Recognition of ApaG by an antibody Fv

The starting design was an antibody Fv set against the strands and adjoining loops of Protein ApaG from Shewanella pealeana. All structures and outcomes here are computed predictions, not laboratory measurements.

Target: MNQLAASVSVDVQTAYIETQSSPDEDKYLFSYTITISNLSNEAITLKSRHWCITDADGRKSEVHGTGVVGETPTIKPNSSYEYTSGTVLETPLGVMEGSYTMVDSDGNEFEAPISAFRLSIPGLLH

Starting design: VH: QVQLVQSGAEVKKPGASVKVSCKASGYSLTFSRIHWVRQAPGQGLEWMGYIDFHNGNTKYHQNFKDRVTMTRDTSISTAYMELSRLRSDDTAVYYCARSFFIHDEIIPAAYWGQGTTVTVSS VL: DIVMSQSPSSLSASVGDRVTITCKSSQSLESSYDGDYYLAWYQQKPGKSPKLLIYWASTRESGVPDRFSGSGSGTDFTLTISSLQPEDFATYYCQQDDGYVTFGQGTKLEIK

Predicted complex (target, then binder):
Amino acid sequence: MNQLAASVSVDVQTAYIETQSSPDEDKYLFSYTITISNLSNEAITLKSRHWCITDADGRKSEVHGTGVVGETPTIKPNSSYEYTSGTVLETPLGVMEGSYTMVDSDGNEFEAPISAFRLSIPGLLH
Amino acid sequence: QVQLVQSGAEVKKPGASVKVSCKASGYSLTFSRIHWVRQAPGQGLEWMGYIDFHNGNTKYHQNFKDRVTMTRDTSISTAYMELSRLRSDDTAVYYCARSFFIHDEIIPAAYWGQGTTVTVSS
Amino acid sequence: DIVMSQSPSSLSASVGDRVTITCKSSQSLESSYDGDYYLAWYQQKPGKSPKLLIYWASTRESGVPDRFSGSGSGTDFTLTISSLQPEDFATYYCQQDDGYVTFGQGTKLEIK
């Protein structure tokens, strides 16, 4: 467990985008807003991301890519970086999780985990 | 039907400012990056910058950085572009265009506003 | 800025012709981990907004006819129209996005 990884906080807020979803065609659009907070005393740079997406039928998708939303941001000490992206599920419920590959001020890579978060339409879990 | 509807044509004098609006109809802009692109008569497309609708963060092209301001009003799903200290060579059609992201990948703009003609003349 | 150079600047062709338009970037375009380039092709007719044809260098936008295809990598990208139709006479633009957007200068495609 990397000590620097423990100083990176990843907060997620999700929303169901009803007006751009088609439930009759099994298409459920969700947004996720990520806030990456650097709680350490050194700058860190986001190099790449990895996503694992699991729907309610257990179907899994993986995505790897450079940066996020076309950027490889450097996050200063006690600062944060925020972005919004989306995913389309074939079910009204699913889970996303993954990691960011980060680079510290010395050029060493480390992984910052993204804890699993749920995507669901409103009212599903009553 | 998803549409971006822009404000009407404007005639301005040099030194004035113009503010163009871009309103979403049929979907929310909360998930969107709104680009502003202009086109002078007989010329190509010129990117001016973008605003991220959810947080208001902007990025401006170097050529416009000192004169452009992009804002949004989330309550009415509307983005704005204001260009100040207008010159005659700012005469153009100004477009808004929506891009967004899937799995953190860029999806370029498939939806464009109808364009707003701005004429700057003495 | 990344400069996007299109070739040719204008082109005359007949219905049924195969047309190729090229776009060259001043530096290699960064691809995603999965090999996608953030390069797009747009069509614009006089008095109209641009229409997205191709994104990620080679992915056809929904509703775009099969005769449009994109290819390329690194610095060199190509839009191909396999059999030109009357409605294809327009100006075509390539576009890159690395968080900073640039367009090619455009290629005007005219009827011969």

Numbering is sequential along each chain. Binder residues are marked heavy or light, and unmarked residues belong to the target.

CDR-H3 formed the core of the interface. Heavy D104 hydrogen-bonded to Y32, W51, Y83 and S85, the backbones of heavy F101 and heavy H103 paired with G86, and heavy E105 formed a salt bridge with R49. Nearby, heavy F31 covered a patch around L29, while heavy R33, heavy Y50 and heavy K59 converged on E71.

1. The first variant was heavy Y27K + heavy N55R + light E30H. The original residues lay against Q20, grazed E82 and grazed T66, respectively. Relative to the starting design, the predicted interaction was neither stronger nor weaker. The new side chains hydrogen-bonded to the backbones of T19, E82 and T66, but such peripheral bonds may merely have replaced bonds to water.

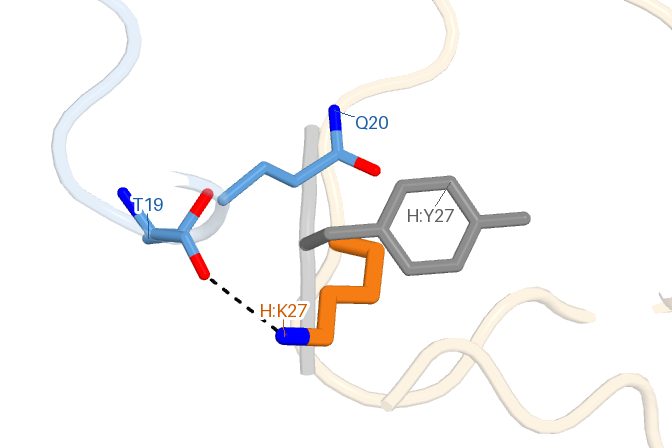
Heavy Y27K beside T19 and Q20, with the old side chain gray, the new one orange and target residues blue. Throughout, dashed lines are the polar contacts of just the one model drawn; the discussion ignores those that don't recur across predictions.

2. Heavy F101Y + light Y33E + light D34T altered a ring resting on V69 and S85, another on H64 and G65, and an aspartate skimming V63 and H64. Under these substitutions, modelled binding was probably worse. Heavy Y101 kept the old contacts and light E33 shifted to V63, but heavy I106 left V69 and G70. The added hydroxyl may have disturbed neighbouring packing.

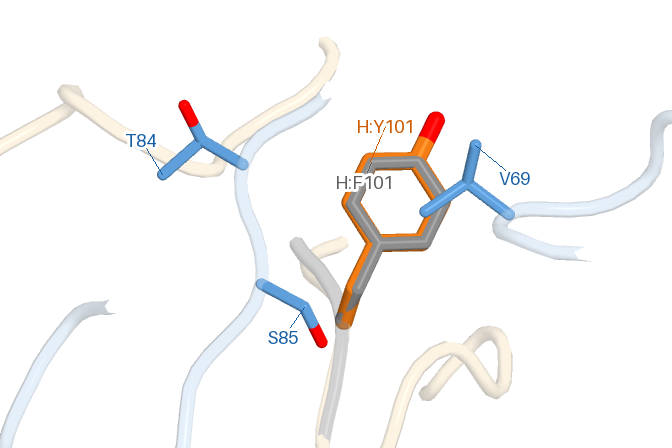
Heavy F101Y with V69, T84 and S85.

3. Heavy F31L + heavy F101Y + heavy H103Q replaced the rings on the L29 patch, on V69 and S85, and on I53, V63 and T87. When this was tried, predicted binding probably dropped. Leucine held the patch and glutamine kept the hydrogen bonds, but heavy Y101 lost its backbone bonds to S85 and G86. Suspicion fell on that tyrosine, shared with variant 2, though it was not isolated.

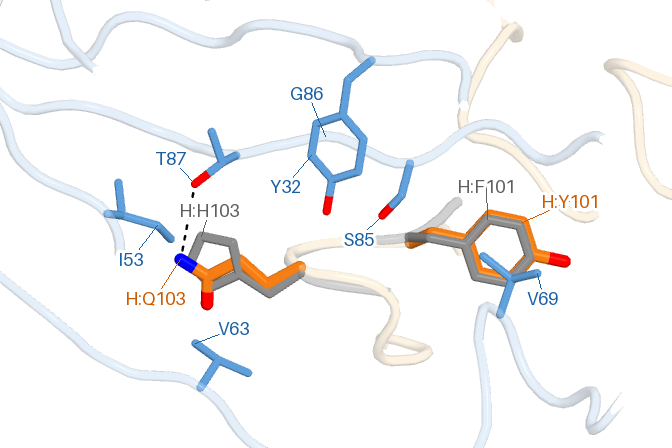
Heavy H103Q + heavy F101Y with I53, V63, V69 and G86.

4. Heavy T30I + heavy H103D changed a threonine with no lasting contact and the histidine lying on I53, V63 and T87. This variant's computed binding was on par with that of the current lead. Heavy I30 only brushed S31 and T84. Heavy D103 gave up I53 but still bonded to R49, G86 and T87, suggesting that those bonds mattered more than the ring.

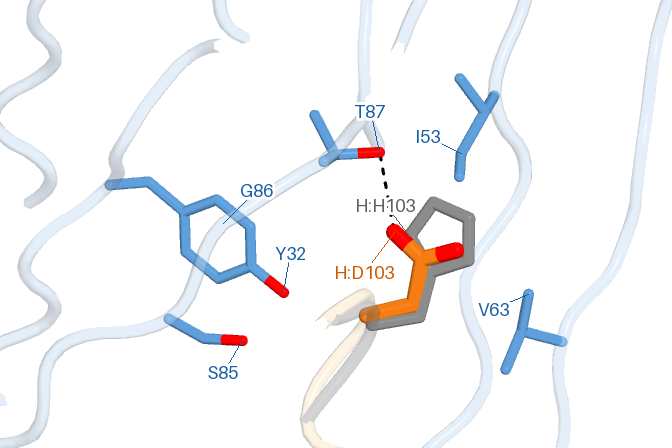
Heavy H103D among I53, V63, G86 and T87.

5. Heavy I102N + light Y33N put amides where isoleucine had touched G86 and tyrosine had touched H64 and G65. Computed binding was essentially unaltered. Both asparagines made only glancing contact, but light S31 and light S32 gained hydrogen bonds to T66, perhaps offsetting the lost packing.

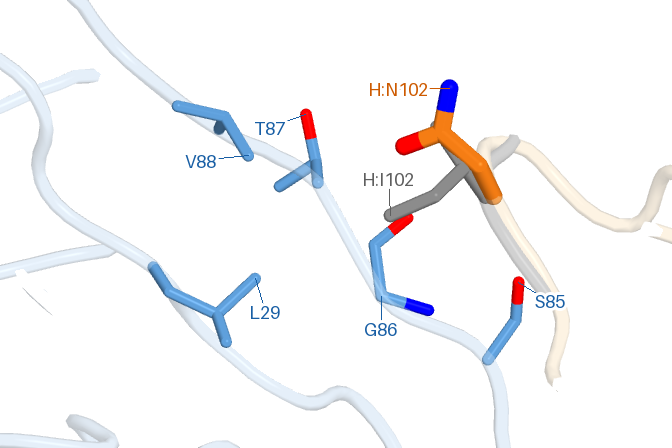
Heavy I102N near G86, T87 and V88.

6. Heavy I102H + heavy D104Q + light G99Q changed the isoleucine on G86, the aspartate bonded to Y32, W51, Y83 and S85, and a glycine grazing G70. Relative to the current lead, the predicted interaction was far weaker. No reliable pose emerged, so new contacts could not be read. Plausibly, the longer, neutral glutamine could not stand in for a compact carboxylate among hydrogen-bond donors.

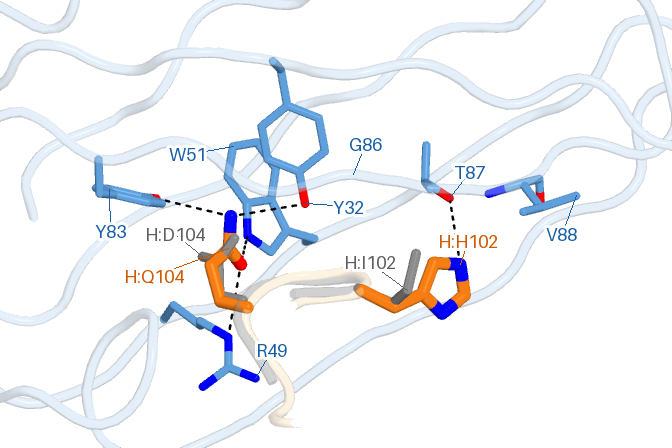
Heavy D104Q + heavy I102H with Y32, W51, Y83 and G86.

7. Heavy H54T + heavy F101S + heavy I106Y replaced residues touching T84, V69 and S85, and V69 and G70, respectively. Under this set, modelled binding was about the same. Threonine grazed T84, serine hydrogen-bonded to S85 and kept the backbone bonds, and tyrosine covered V69. The ring of heavy F101 thus appeared dispensable here, as did the salt bridge from heavy R33 to E71, which was lost.

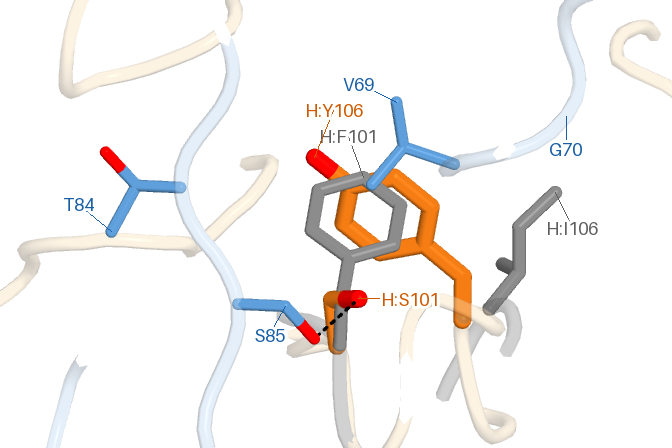
Heavy F101S + heavy I106Y beside V69, G70 and S85.

8. Heavy H54F + heavy D104F + light D98L replaced the histidine on T84, the central aspartate by W51 and an aspartate skimming G70. With these in place, predicted binding fell steeply. The complex could not be modelled with confidence. Phenylalanine cannot reproduce a carboxylate's hydrogen bonds, and together with variant 6 this implicated the loss of heavy D104, although other substitutions came with it each time.

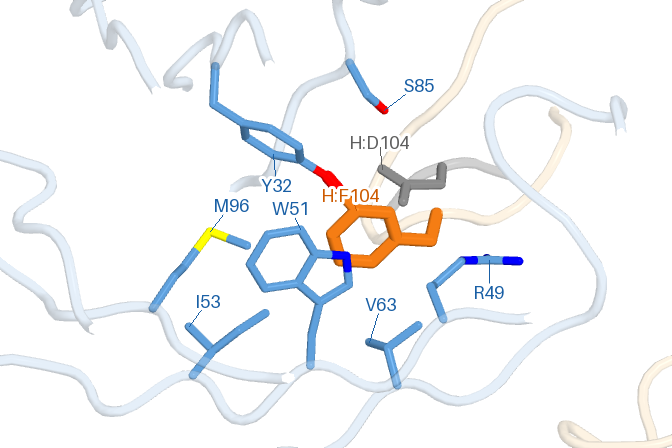
Heavy D104F with Y32, R49, W51 and S85.

9. In heavy H54M + heavy I102N + light S32N, the outgoing residues had bonded to T84, rested on G86 and brushed T66. This variant's predicted binding was weaker than the current lead's. Methionine found no stable partner, both asparagines made only faint contact, and heavy D104 lost its packing against W51. Heavy I102N had been tolerated in variant 5, so several small losses may have added up.

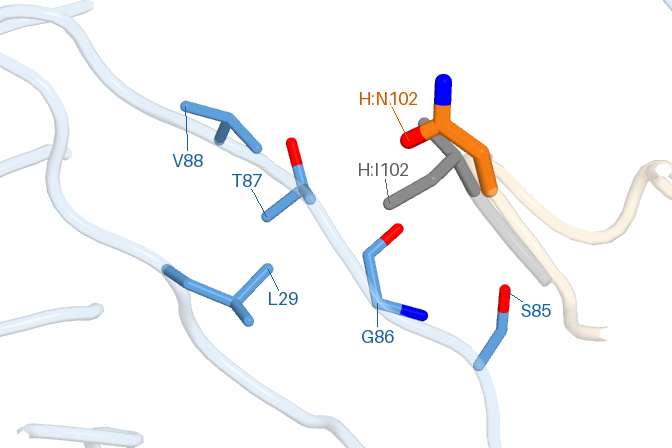
Heavy I102N alongside S85, G86 and T87.

10. Heavy H103D + light D34N + light V101L altered the histidine on I53, V63 and T87, an aspartate grazing V63 and H64, and a valine without persistent contact. The calculation gave unaltered binding. Heavy D103 again preserved the bonds to R49, G86 and T87, and the light substitutions probably lay too far out to matter.

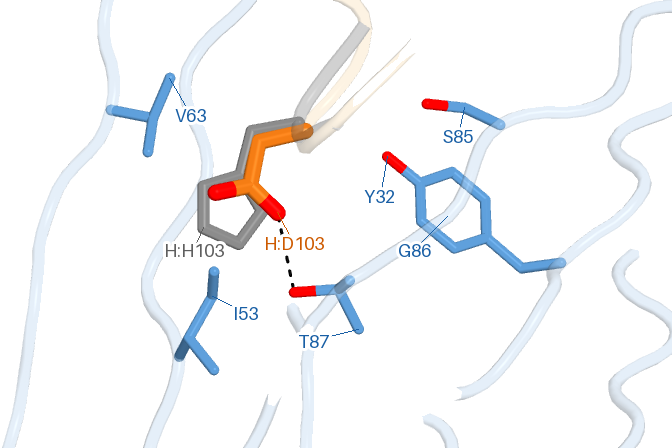
Heavy H103D with V63, S85, G86 and T87.

11. Heavy H54Y + heavy I102T + heavy I106M changed the partners of T84, of G86, and of V69 and G70. Relative to the current lead, the modelled interaction was neither stronger nor weaker. Tyrosine reached I17 and bonded to S31, threonine bonded to the G86 backbone, and methionine kept only G70. Heavy F31 lost T84, so gains and losses may have cancelled.

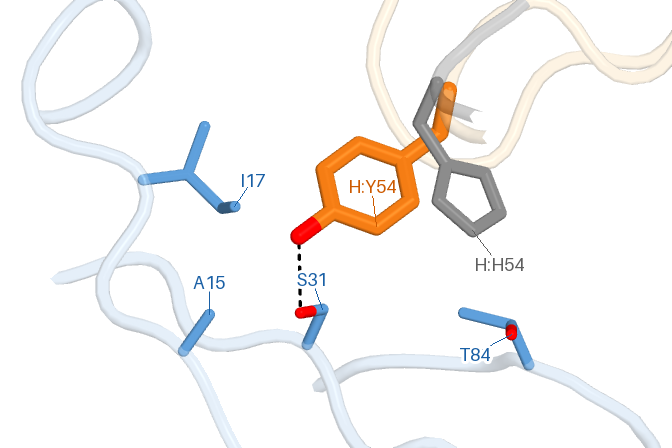
Heavy H54Y near I17, S31 and T84, with the old binder laid onto the new pose.

12. Heavy I102D + heavy H103Y + light Y33N replaced residues lying on G86, on I53, V63 and T87, and on H64 and G65. Under these substitutions, expected binding was unaffected. Aspartate bonded to T87, tyrosine extended to M96 and asparagine retained H64. Heavy F101 lost its backbone bonds, possibly the price of the larger ring nearby.

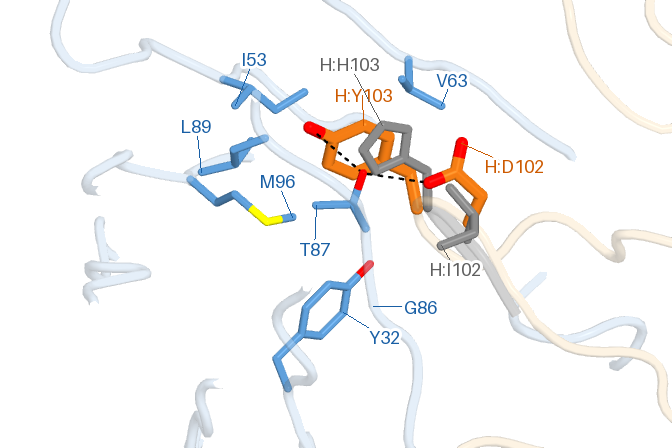
Heavy H103Y + heavy I102D with I53, V63, T87 and M96.

13. Heavy S28T + heavy F31L + heavy H103Q changed a serine grazing T19 and Q20, along with the rings by L29 and I53. When this was tried, predicted binding held steady. Threonine stayed marginal, leucine added I17 and glutamine kept the histidine's hydrogen bonds. The latter two substitutions were shared with variant 3, which strengthened the case against heavy F101Y there.

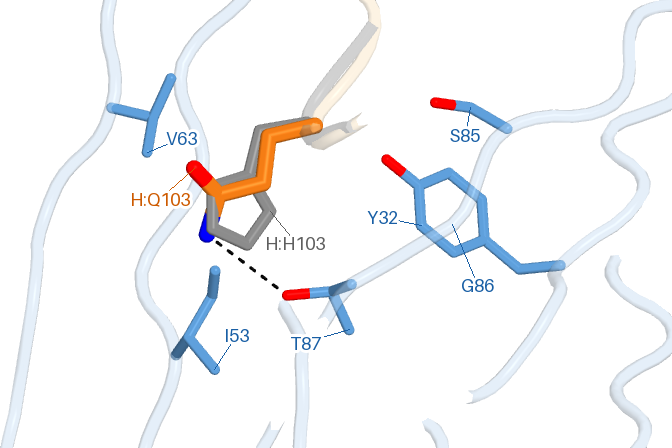
Heavy H103Q among I53, V63, G86 and T87.

14. Heavy F31I + heavy E105D shortened the residue spanning L29, S31 and T84 to G86, and the acid paired with R49. This variant's predicted binding was stronger than the current lead's, and both substitutions were carried forward. Isoleucine kept the patch except T84, and aspartate kept the salt bridge without the packing. The contacts did not explain the gain, though a shorter acid may cost less flexibility to hold in place.

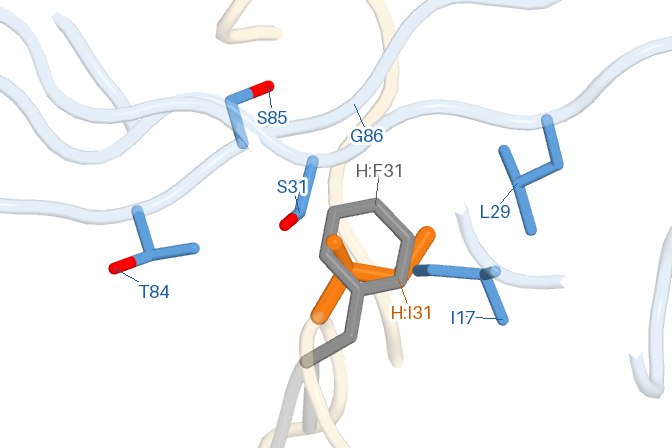
Heavy F31I with L29, S31, T84, S85 and G86.

15. Heavy I31M + light Y33S replaced the isoleucine on the L29 patch and a tyrosine that now touched S48, H64 and G65. Computed binding was unchanged from the current lead. Methionine traded G86 for T84, and serine merely skimmed the surface around H64. The patch seemed to accept various hydrophobic shapes, and the tyrosine to contribute little.

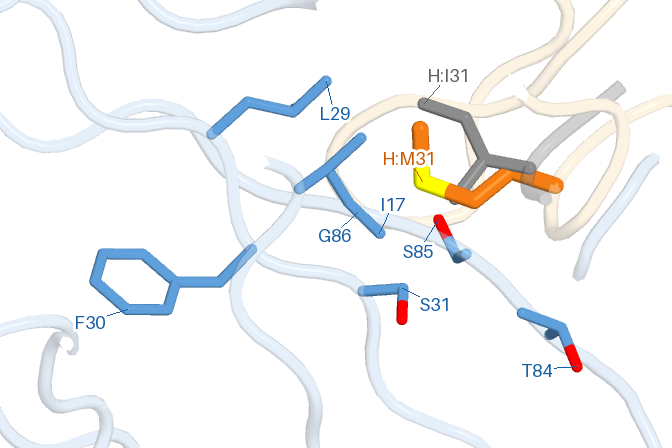
Heavy I31M beside L29, S31, T84 and G86.

16. Heavy T30I + heavy H54S + light S31E altered a threonine grazing I17, S31 and T84, the histidine on T84 and a serine bonded to T66. Relative to the current lead, the predicted interaction was slightly stronger, and all three were kept. Heavy I30 settled against I17, heavy S54 stayed on T84, and light E31 let go of T66. The hydrophobic contact may have helped, although heavy T30I had brought no gain in variant 4, where it missed I17.

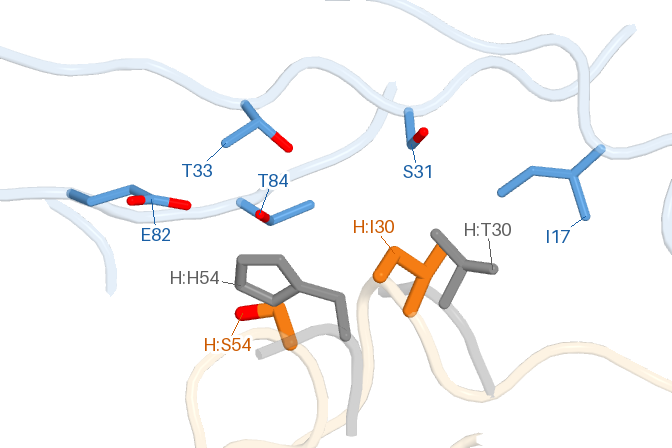
Heavy H54S + heavy T30I with I17, S31 and T84.

17. Heavy I102T + light S32H changed the isoleucine on G86 and a serine brushing T66. Under this pair, modelled binding was unaffected. Threonine made looser contact, while light H32 paired backbone to backbone with T66, perhaps an even exchange.

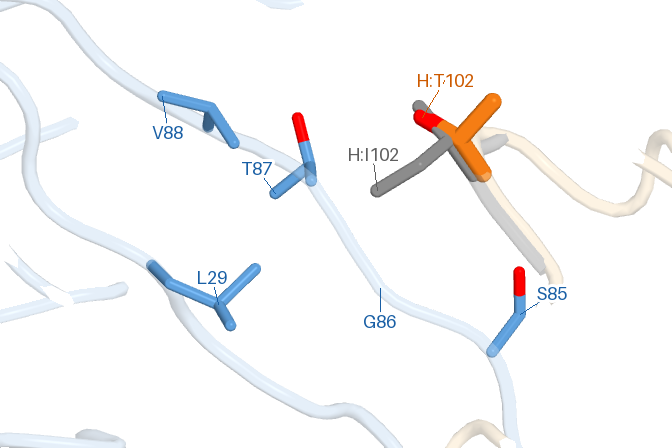
Heavy I102T near S85, G86 and T87.

18. Heavy H103D + light E30P + light Y33S replaced the histidine on I53, V63 and T87, a glutamate with no regular partner, and a tyrosine by then only grazing T66. Predicted binding rose slightly, and this variant became the current lead. Aspartate kept the hydrogen bonds, proline stayed off the target, and serine skimmed the H64 region. Earlier variants carrying heavy H103D or light Y33S had been neutral, and no contact explained the gain. Proline may have stiffened CDR-L1.

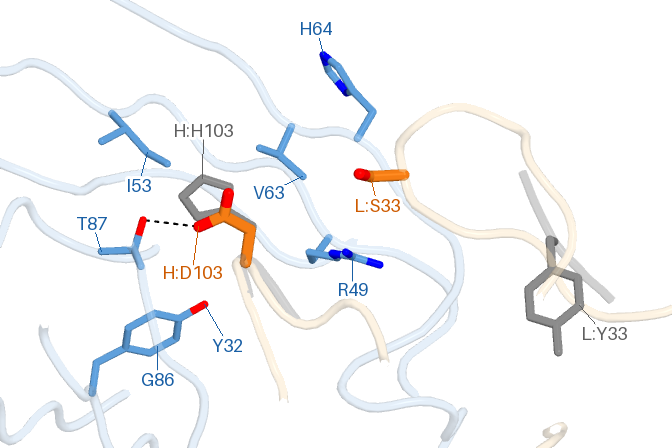
Heavy H103D + light Y33S with R49, V63, H64 and T87.

19. Light D36N + light V101L changed two residues lacking sustained contact with the target. This variant's computed binding was on par with the current lead's. Neither replacement engaged the target, which probably explained the result.

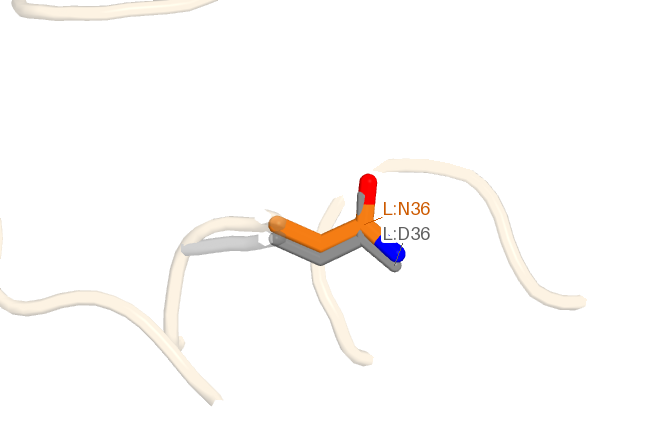
Light D36N, with no target residue near enough to be drawn.

The best design was variant 18, carrying heavy T30I + heavy F31I + heavy H54S + heavy H103D + heavy E105D + light E30P + light S31E + light Y33S. Its interface was modelled with confidence, and its predicted binding was far better than that of the starting design.

Final design: VH: QVQLVQSGAEVKKPGASVKVSCKASGYSLIISRIHWVRQAPGQGLEWMGYIDFSNGNTKYHQNFKDRVTMTRDTSISTAYMELSRLRSDDTAVYYCARSFFIDDDIIPAAYWGQGTTVTVSS VL: DIVMSQSPSSLSASVGDRVTITCKSSQSLPESSDGDYYLAWYQQKPGKSPKLLIYWASTRESGVPDRFSGSGSGTDFTLTISSLQPEDFATYYCQQDDGYVTFGQGTKLEIK

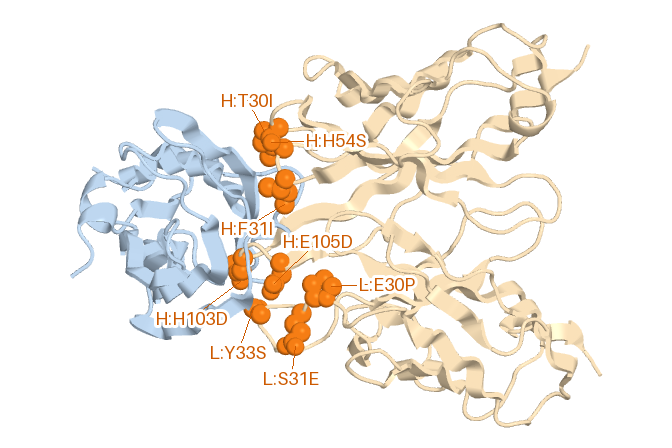
The whole final complex, with the target pale blue, the binder pale orange and side chains that differ from the start as orange spheres.

Above all, the predictions favored a CDR-H3 with aspartate at heavy 104, bonded to Y32, W51, Y83 and S85. Around it they favored backbone pairing with G86, a side chain at heavy 103 able to bond to T87, an acid at heavy 105 for R49, and a hydrophobic residue at heavy 106 by V69 and G70. On the flank, the preferred combination placed isoleucines at heavy 30 and heavy 31 against I17 and L29, and a small polar residue at heavy 54 on T84, while heavy R33 and heavy Y50 continued to hold E71. Extra peripheral hydrogen bonds earned little. Although every substitution was judged in company, the predictions argued strongly against replacing heavy D104, and more tentatively against tyrosine at heavy 101 and methionine at heavy 54.